Student: The target is the P22AR C-terminal domain-containing protein from Xenorhabdus bovienii.

Target sequence: MLEGEYIAKEKYSVPKAQQQLSDDELITLCWSWKYLSFCCAYMSDVYPILKAAEHRLAGKFHSMTEDGFRSAREVQSILHRLSADLEPNTFDNSRILRNLRQEFLPLP

Starting nanobody, numbered sequentially like the target: EVQLVESGGGLVQTGDSLRLSCAASGSPIRIFMGAWFRQAPGKQRELVARVNFDGSTDYADFAKVRFTISRDTAKQTVYLQMSSLRPEDTAVYYCAVDTEDDLYWGQGTQVTVSS

Predicted starting complex, target first:
């Protein structure tokens, strides 16, 4: 009775924090990381022009690119860990996983 | 169509320096990651250096002291500055860039270092 009651109680106590993302959800997040990264890169390209012109948005471009790049690095680290077992299985999926893992394909 | 063109290779002597360049012809591109690889006769292609998305760099052990990878964001060009060249650096050097659109490879440039 006690051991059976304990086992049944343990089965019903599933931690809510253990819900998993689907493979498609992980890939969507990886693409979001890539787009965040490019947005920051393009803003970084424009910042020197804004600064030279003393444009009112120069300070925002500077701070947002610094914060954005830092966020992108943190997200990359998280997604790298979460997707470690995810296998490339499509052209779209394989490229984003290589980007995340900083890998290049060999020449064909 | 985008093509990557490597330049700056050639025949040099031990101790010389070379600067390799990798630039796109055709449509403009925005480089996400850039890299240089090399392949010596009879050996497998190996990474020399990589410049990552955030500007950070990674180097093979043989390159850490003598080589510097960089990029020019205005020209979207990747460079490899090679110093103190040795005969064992003789290889075909290949540029690779990943962009928002696709991954591109160059056709290679020969570097030959004589004693």
């Amino acid at each position: 009775m006690l051991e059976g009651e304990y086992i049944a109680k343990e089965k019903y106590s599933v931690p809510k924090a253990q819900q998993q993302l689907s493979d498609d959800e992980l890939i969507t997040l990886c693409w979001s990381w890539k787009y965040l990264s490019f947005c920051c890169a393009y803003m970084s390209d424009v910042y020197p022009i804004l600064k030279a012109a003393e444009h009112r948005l120069a300070g925002k471009f500077h701070s947002m690119t610094e914060d954005g790049f830092r966020s992108a690095r943190e997200v990359q680290s998280i997604l790298h860990r979460l997707s470690a077992d995810l296998e490339p299985n499509t052209f779209d999926n394989s490229r984003i996983l290589r980007n995340l893992r900083q890998e290049f394909l060999p020449l064909p | 169509e985008v093509q990557l063109v490597e330049s700056g290779g050639g025949l040099v002597q031990t101790g010389d320096s070379l600067r390799l360049s990798c630039a796109a012809s055709g449509s403009p591109i925005r480089i996400f990651m850039g890299a240089w690889f090399r392949q010596a006769p009879g050996k497998q292609r190996e990474l020399v250096a990589r410049v990552n998305f955030d500007g950070s760099t990674d180097y093979a052990d043989f390159a850490k002291v003598r080589f510097t990878i960089s990029r020019d964001t205005a020209k979207q060009t990747v460079y490899l500055q090679m110093s103190s060249l040795r005969p064992e650096d003789t290889a075909v050097y290949y540029c690779a860039v990943d962009t928002e659109d696709d991954l591109y490879w160059g056709q290679g440039t020969q570097v030959t270092v004589s004693s």

Tutor: Every structure and binding outcome here is computed rather than measured.

Student: What do D102E and L103I do in the binder's CDR3?

Tutor: The predicted effect is neutral. E102 makes a backbone hydrogen bond to target R95, which D102 only grazes, but I103 loosens the leucine's hold on target F104. Gains and losses may cancel, and the parent sequence stays.

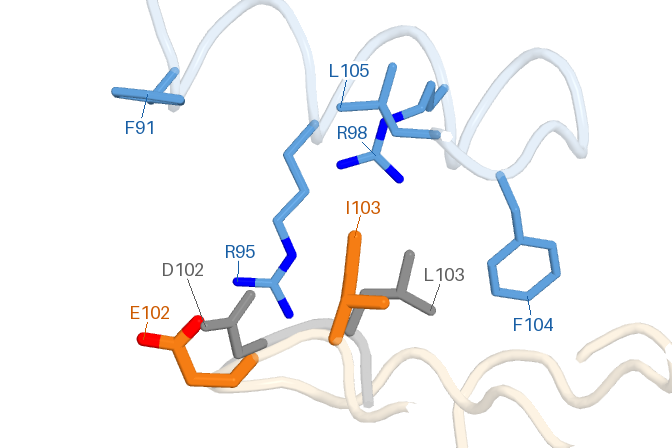
L103I and D102E near target R95 and F104, with old side chains gray, new ones orange and target residues blue. Here and below, any dashes link polar atoms that lie close in one sampled model; only those that persist from model to model count as bonds in the text.

Student: What about R30I in CDR1 with D98S in CDR3?

Tutor: This variant is a poorer predicted binder. In the parent sequence, R30 forms a salt bridge with target D45, and D98 forms one with target R95. Neither replacement is charged, which may explain the decline, but the variant cannot be placed reliably on the target.

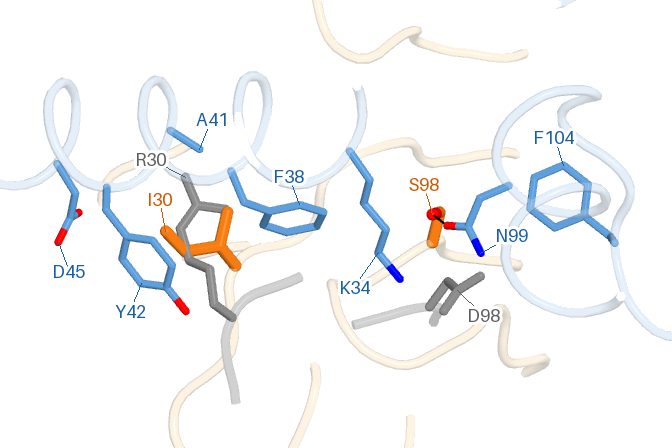
R30I and D98S, with target K34, Y42, D45 and N99.

Student: And R30N, F32I and A96L together?

Tutor: The modelled interface deteriorates. Asparagine cannot supply R30's charge, isoleucine removes the ring lying against target F38, and leucine adds bulk beside target F104. With the binding position uncertain, any of these could be responsible.

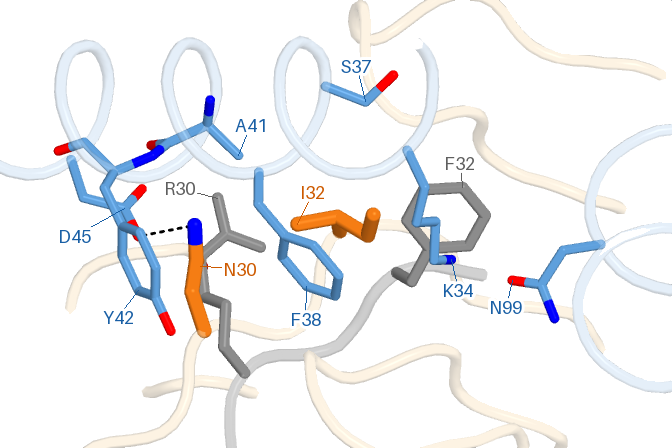
R30N and F32I, with target F38, Y42 and D45.

Student: How do F32I, N52K and D102T fare?

Tutor: They are predicted to be severely damaging. F32 again loses its ring, N52 in CDR2 normally hydrogen-bonds to target Q102, and the binder's D102 has little contact to lose. No dependable pose emerges to show which swap matters.

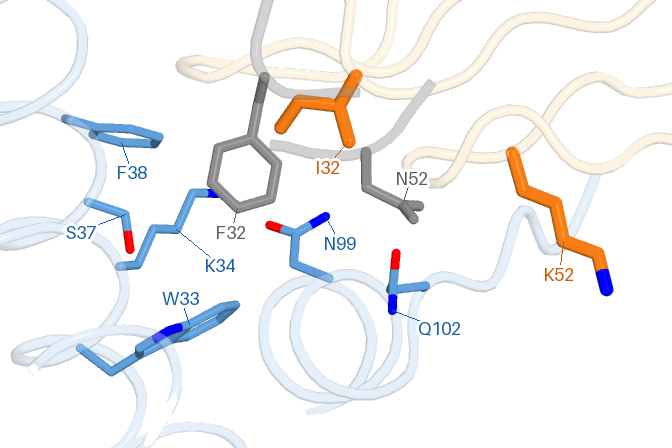
F32I and N52K, with target F38 and Q102.

Student: What happens with G34A in CDR1 and L103E in CDR3?

Tutor: The modelled interface improves, and this becomes the parent sequence. The binder's new E103 keeps the leucine's contact with target F104, adds a salt bridge to target R98, and both touches target L105 and hydrogen-bonds to its backbone. A34, like the glycine, only brushes target F104. The glutamate looks the likelier contributor, though the swaps come together.

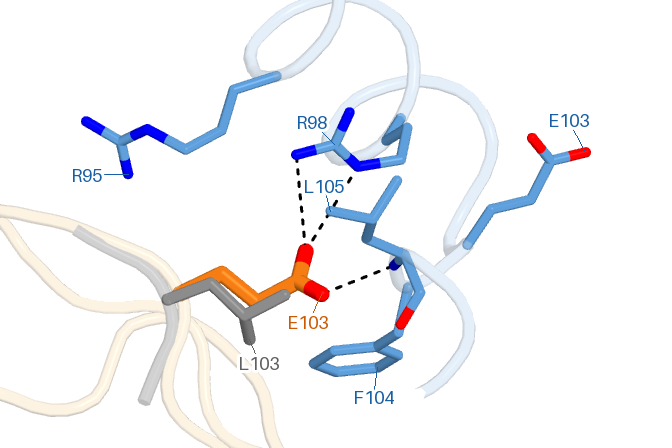
L103E, with target R98, F104 and L105.

Student: Suppose the binder then takes E103M alone?

Tutor: The predicted effect is negative. Methionine still rests against target F104 and L105, but the salt bridge and hydrogen bond disappear. That suggests the carboxylate supplies something hydrophobic contact cannot, so glutamate stays.

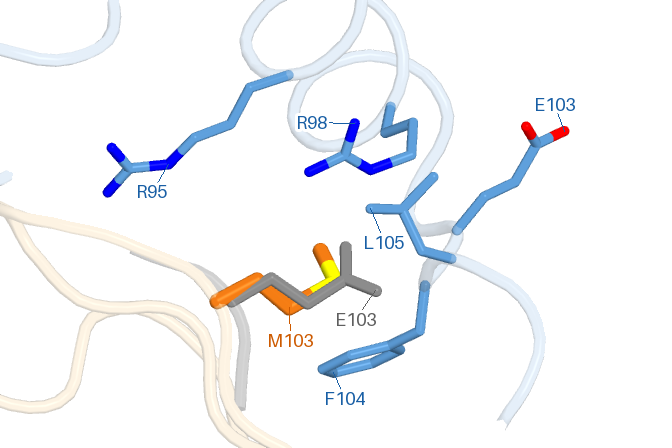
E103M, with target R98, F104 and L105.

Student: What comes of F32M, A34V and F53S?

Tutor: A much poorer predicted binder. M32 reaches target S37, F38 and A41 but loses the ring's contacts with W33, K34 and N99, while the binder's V34 has no lasting contact. In CDR2, F53 lies across target W33, S37, F69, A72 and R73, whereas serine merely skims F69. Losing both rings plausibly leaves too much surface uncovered.

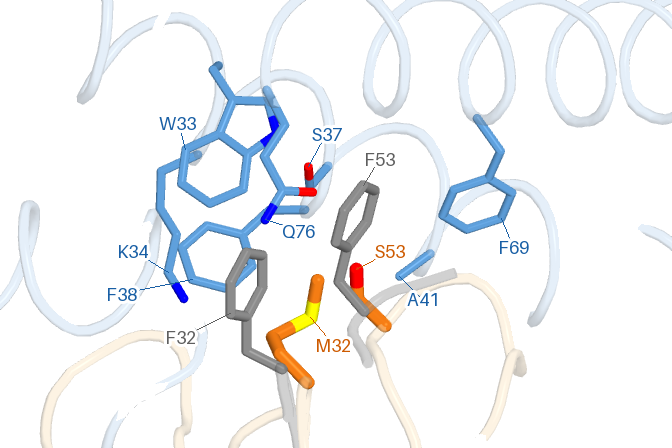
F32M and F53S, with target W33, S37, F38 and F69.

Student: How about D54L in CDR2 with D98H?

Tutor: The pair is predicted to be tolerated, with no clear gain, so the parent sequence stands. L54 trades a salt bridge with target R73 for nonpolar contact with R73 and F69. H98 gives up salt bridges to target K34 and R95, but keeps the hydrogen bond to N99, adds one to the target's E103 backbone, and leans on R98 and F104. These contacts may offset the lost charges.

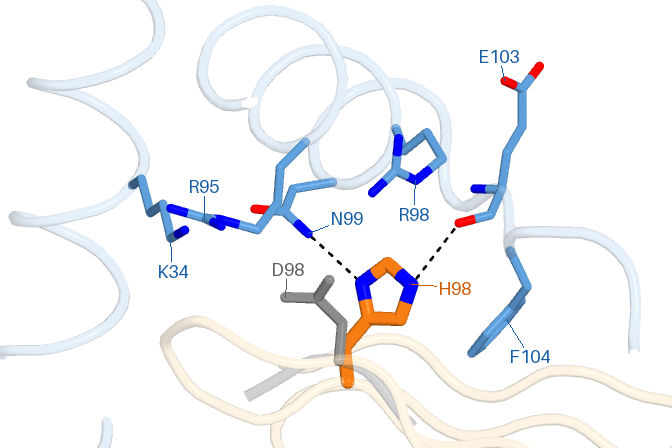
D98H, with target K34, R95, N99 and F104.

Student: And F53G by itself?

Tutor: The swap is predicted to be damaging. Glycine retains only a faint touch on target F69, vacating the ring's place against W33, S37, A72 and R73. This helical surface appears to need a substantial side chain.

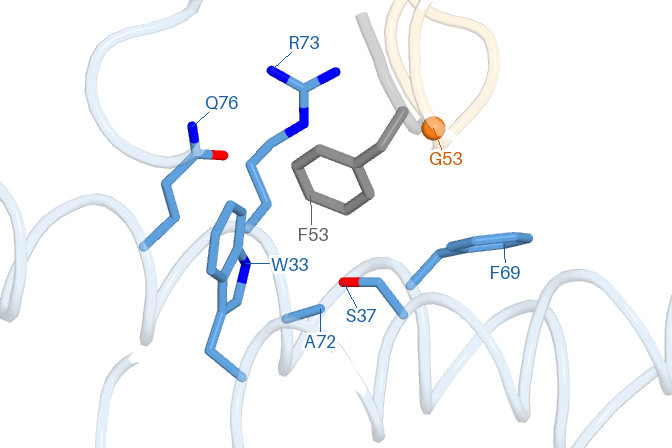
F53G, with target W33, S37, F69 and R73.

Student: What do F32N, F53I and E100M do together?

Tutor: They give a better predicted binder, which becomes the parent sequence. In CDR3, M100 exchanges the glutamate's hydrogen bond to target Y42 for contact with K34 and Y35, stays against F38, and makes a backbone hydrogen bond to R95. I53 shifts onto target S37, F38 and A41, while N32 keeps only target K34 and F38. Nonpolar coverage around F38 may help, but this variant cannot apportion credit.

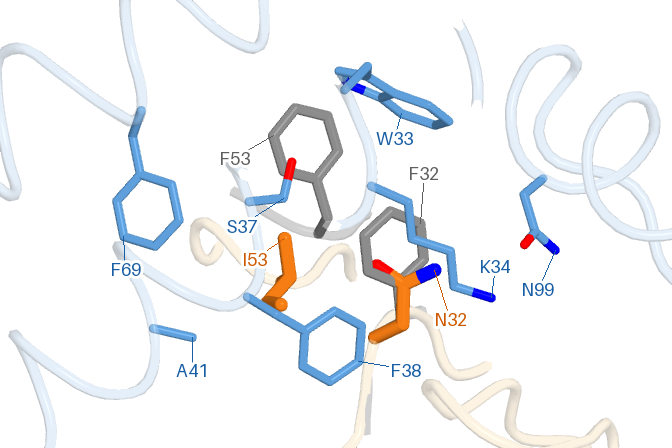
F53I and F32N, with target S37, F38 and A41.

Student: What about A96L, D98G and D101G, all in CDR3?

Tutor: The modelled interface deteriorates sharply. L96 still meets target F104, and G101 keeps the backbone hydrogen bond to target R95. G98, however, loses the aspartate's links to target K34, R95 and N99. That is the most visible loss, though the glycines might also loosen the loop.

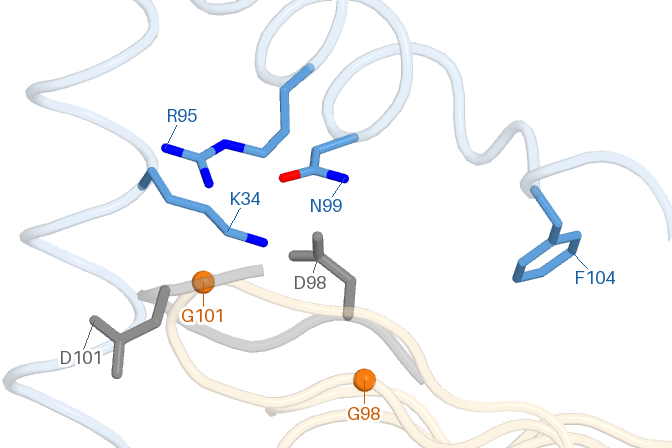
D98G and D101G, with target K34, R95 and N99.

Student: Where do I53K, M100E and E103N lead?

Tutor: To a far poorer predicted binder, with no trustworthy pose. Charges replace both nonpolar side chains that touch target F38, and asparagine removes the charge paired with target R98. Each is a plausible cost, but they cannot be separated here.

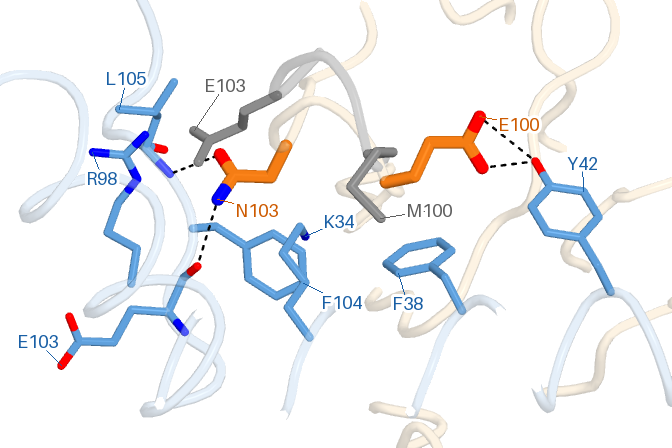
M100E and E103N, with target F38, Y42 and R98.

Student: And R50S with I53T in CDR2?

Tutor: The predicted effect is strongly negative. R50 lies along target Q102 and hydrogen-bonds to its backbone, while I53 covers target S37, F38 and A41. Neither replacement holds a consistent contact, perhaps because both are smaller.

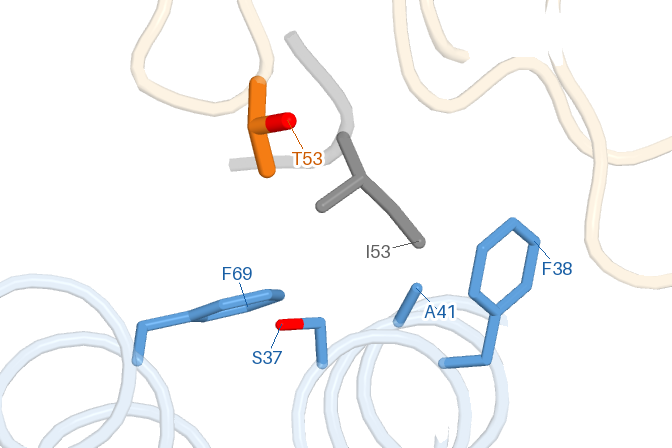
I53T, with target S37, F38 and A41.

Student: What if M100E is made alone?

Tutor: The modelled interface deteriorates. Glutamate regains its hydrogen bond to target Y42 but loses methionine's contacts with K34, Y35 and F38, along with the backbone bond to R95. This isolates a preference for methionine, probably because a flexible nonpolar chain suits those aromatic rings.

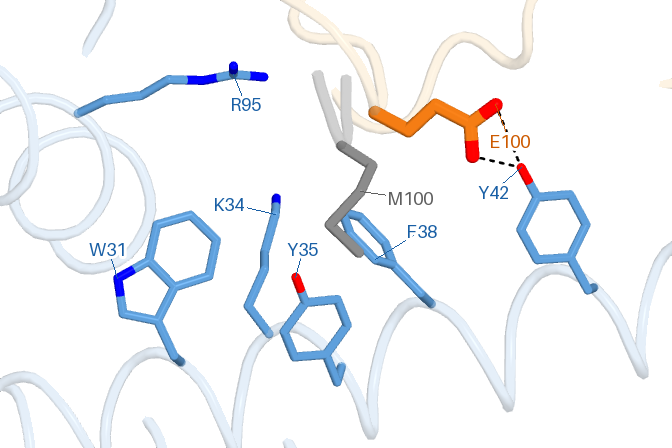
M100E, with target K34, Y35, F38 and Y42.

Student: How do N32D, D98N and D102E fare?

Tutor: They are predicted to be very damaging. D32 keeps target F38 but loses K34, and the binder's E102 finds no stable partner. N98, though shaped like aspartate, loses the links to target K34, R95 and N99 and rests against F104 instead. The neighbouring T99 also loses its backbone hydrogen bonds, so the disturbance seems to spread along CDR3.

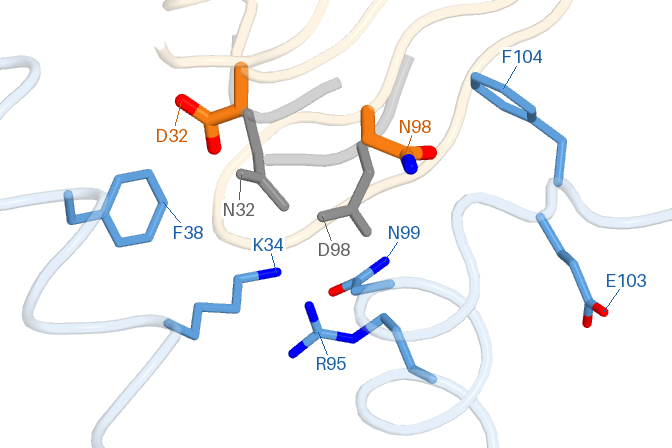
D98N and N32D, with target K34, F38, R95 and F104.

Student: And D98G without other swaps?

Tutor: Its predicted effect is negative. The salt bridges to target K34 and R95 and the hydrogen bond to N99 vanish, leaving a glancing contact with F104. The decline is milder than with A96L and D101G included, so those probably add harm. Given the tolerated histidine variant, this position may need a side chain that engages target N99 more than it needs a charge.

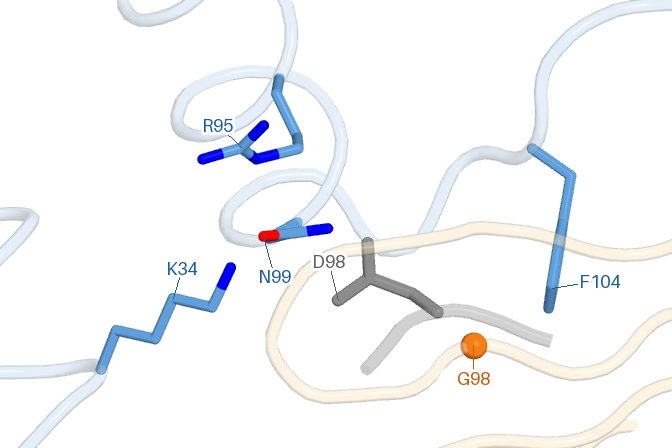
D98G, with target K34, R95 and N99.

Student: What does N32F do?

Tutor: It is predicted to be advantageous and is carried forward. The restored ring keeps target K34 and F38 and recovers W33 and N99, presumably filling the space better than asparagine. The earlier gain with F53I and E100M therefore seems to come despite F32N.

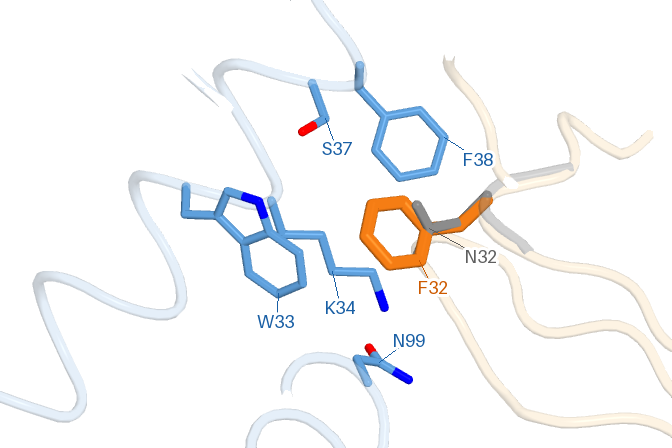
N32F, with target W33, K34, F38 and N99.

Student: Which design is best overall?

Tutor: This last one, a far better predicted binder than the start, with a confidently modelled interface. It carries G34A, F53I, E100M and L103E.

Final sequence: EVQLVESGGGLVQTGDSLRLSCAASGSPIRIFMAAWFRQAPGKQRELVARVNIDGSTDYADFAKVRFTISRDTAKQTVYLQMSSLRPEDTAVYYCAVDTMDDEYWGQGTQVTVSS

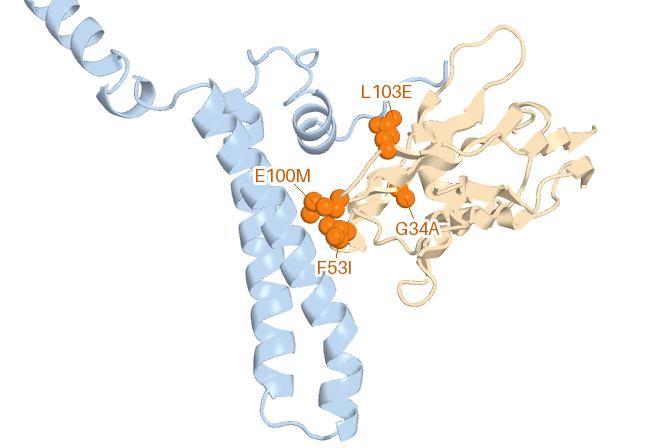
The final complex, with the target pale blue, the binder pale orange and side chains that differ from the start as orange spheres.

Student: So what does this target want from a binder?

Tutor: The predictions favor nonpolar side chains around target F38: an aromatic ring at binder position 32, methionine at 100, and hydrophobic bulk at 53, where isoleucine is never compared alone with phenylalanine. They also favor acids facing the target's basic residues, with binder E103 against R98 and D98 against K34 and R95, although histidine at 98 is tolerated alongside D54L.

The best model also keeps binder R30 paired with target D45, R50 against Q102, and framework F37 and W105 around target F104, though none is tested singly. The predictions argue against glycine at binder positions 53 or 98, asparagine at 32, glutamate at 100, and trading the carboxylate at 103 for a purely nonpolar chain.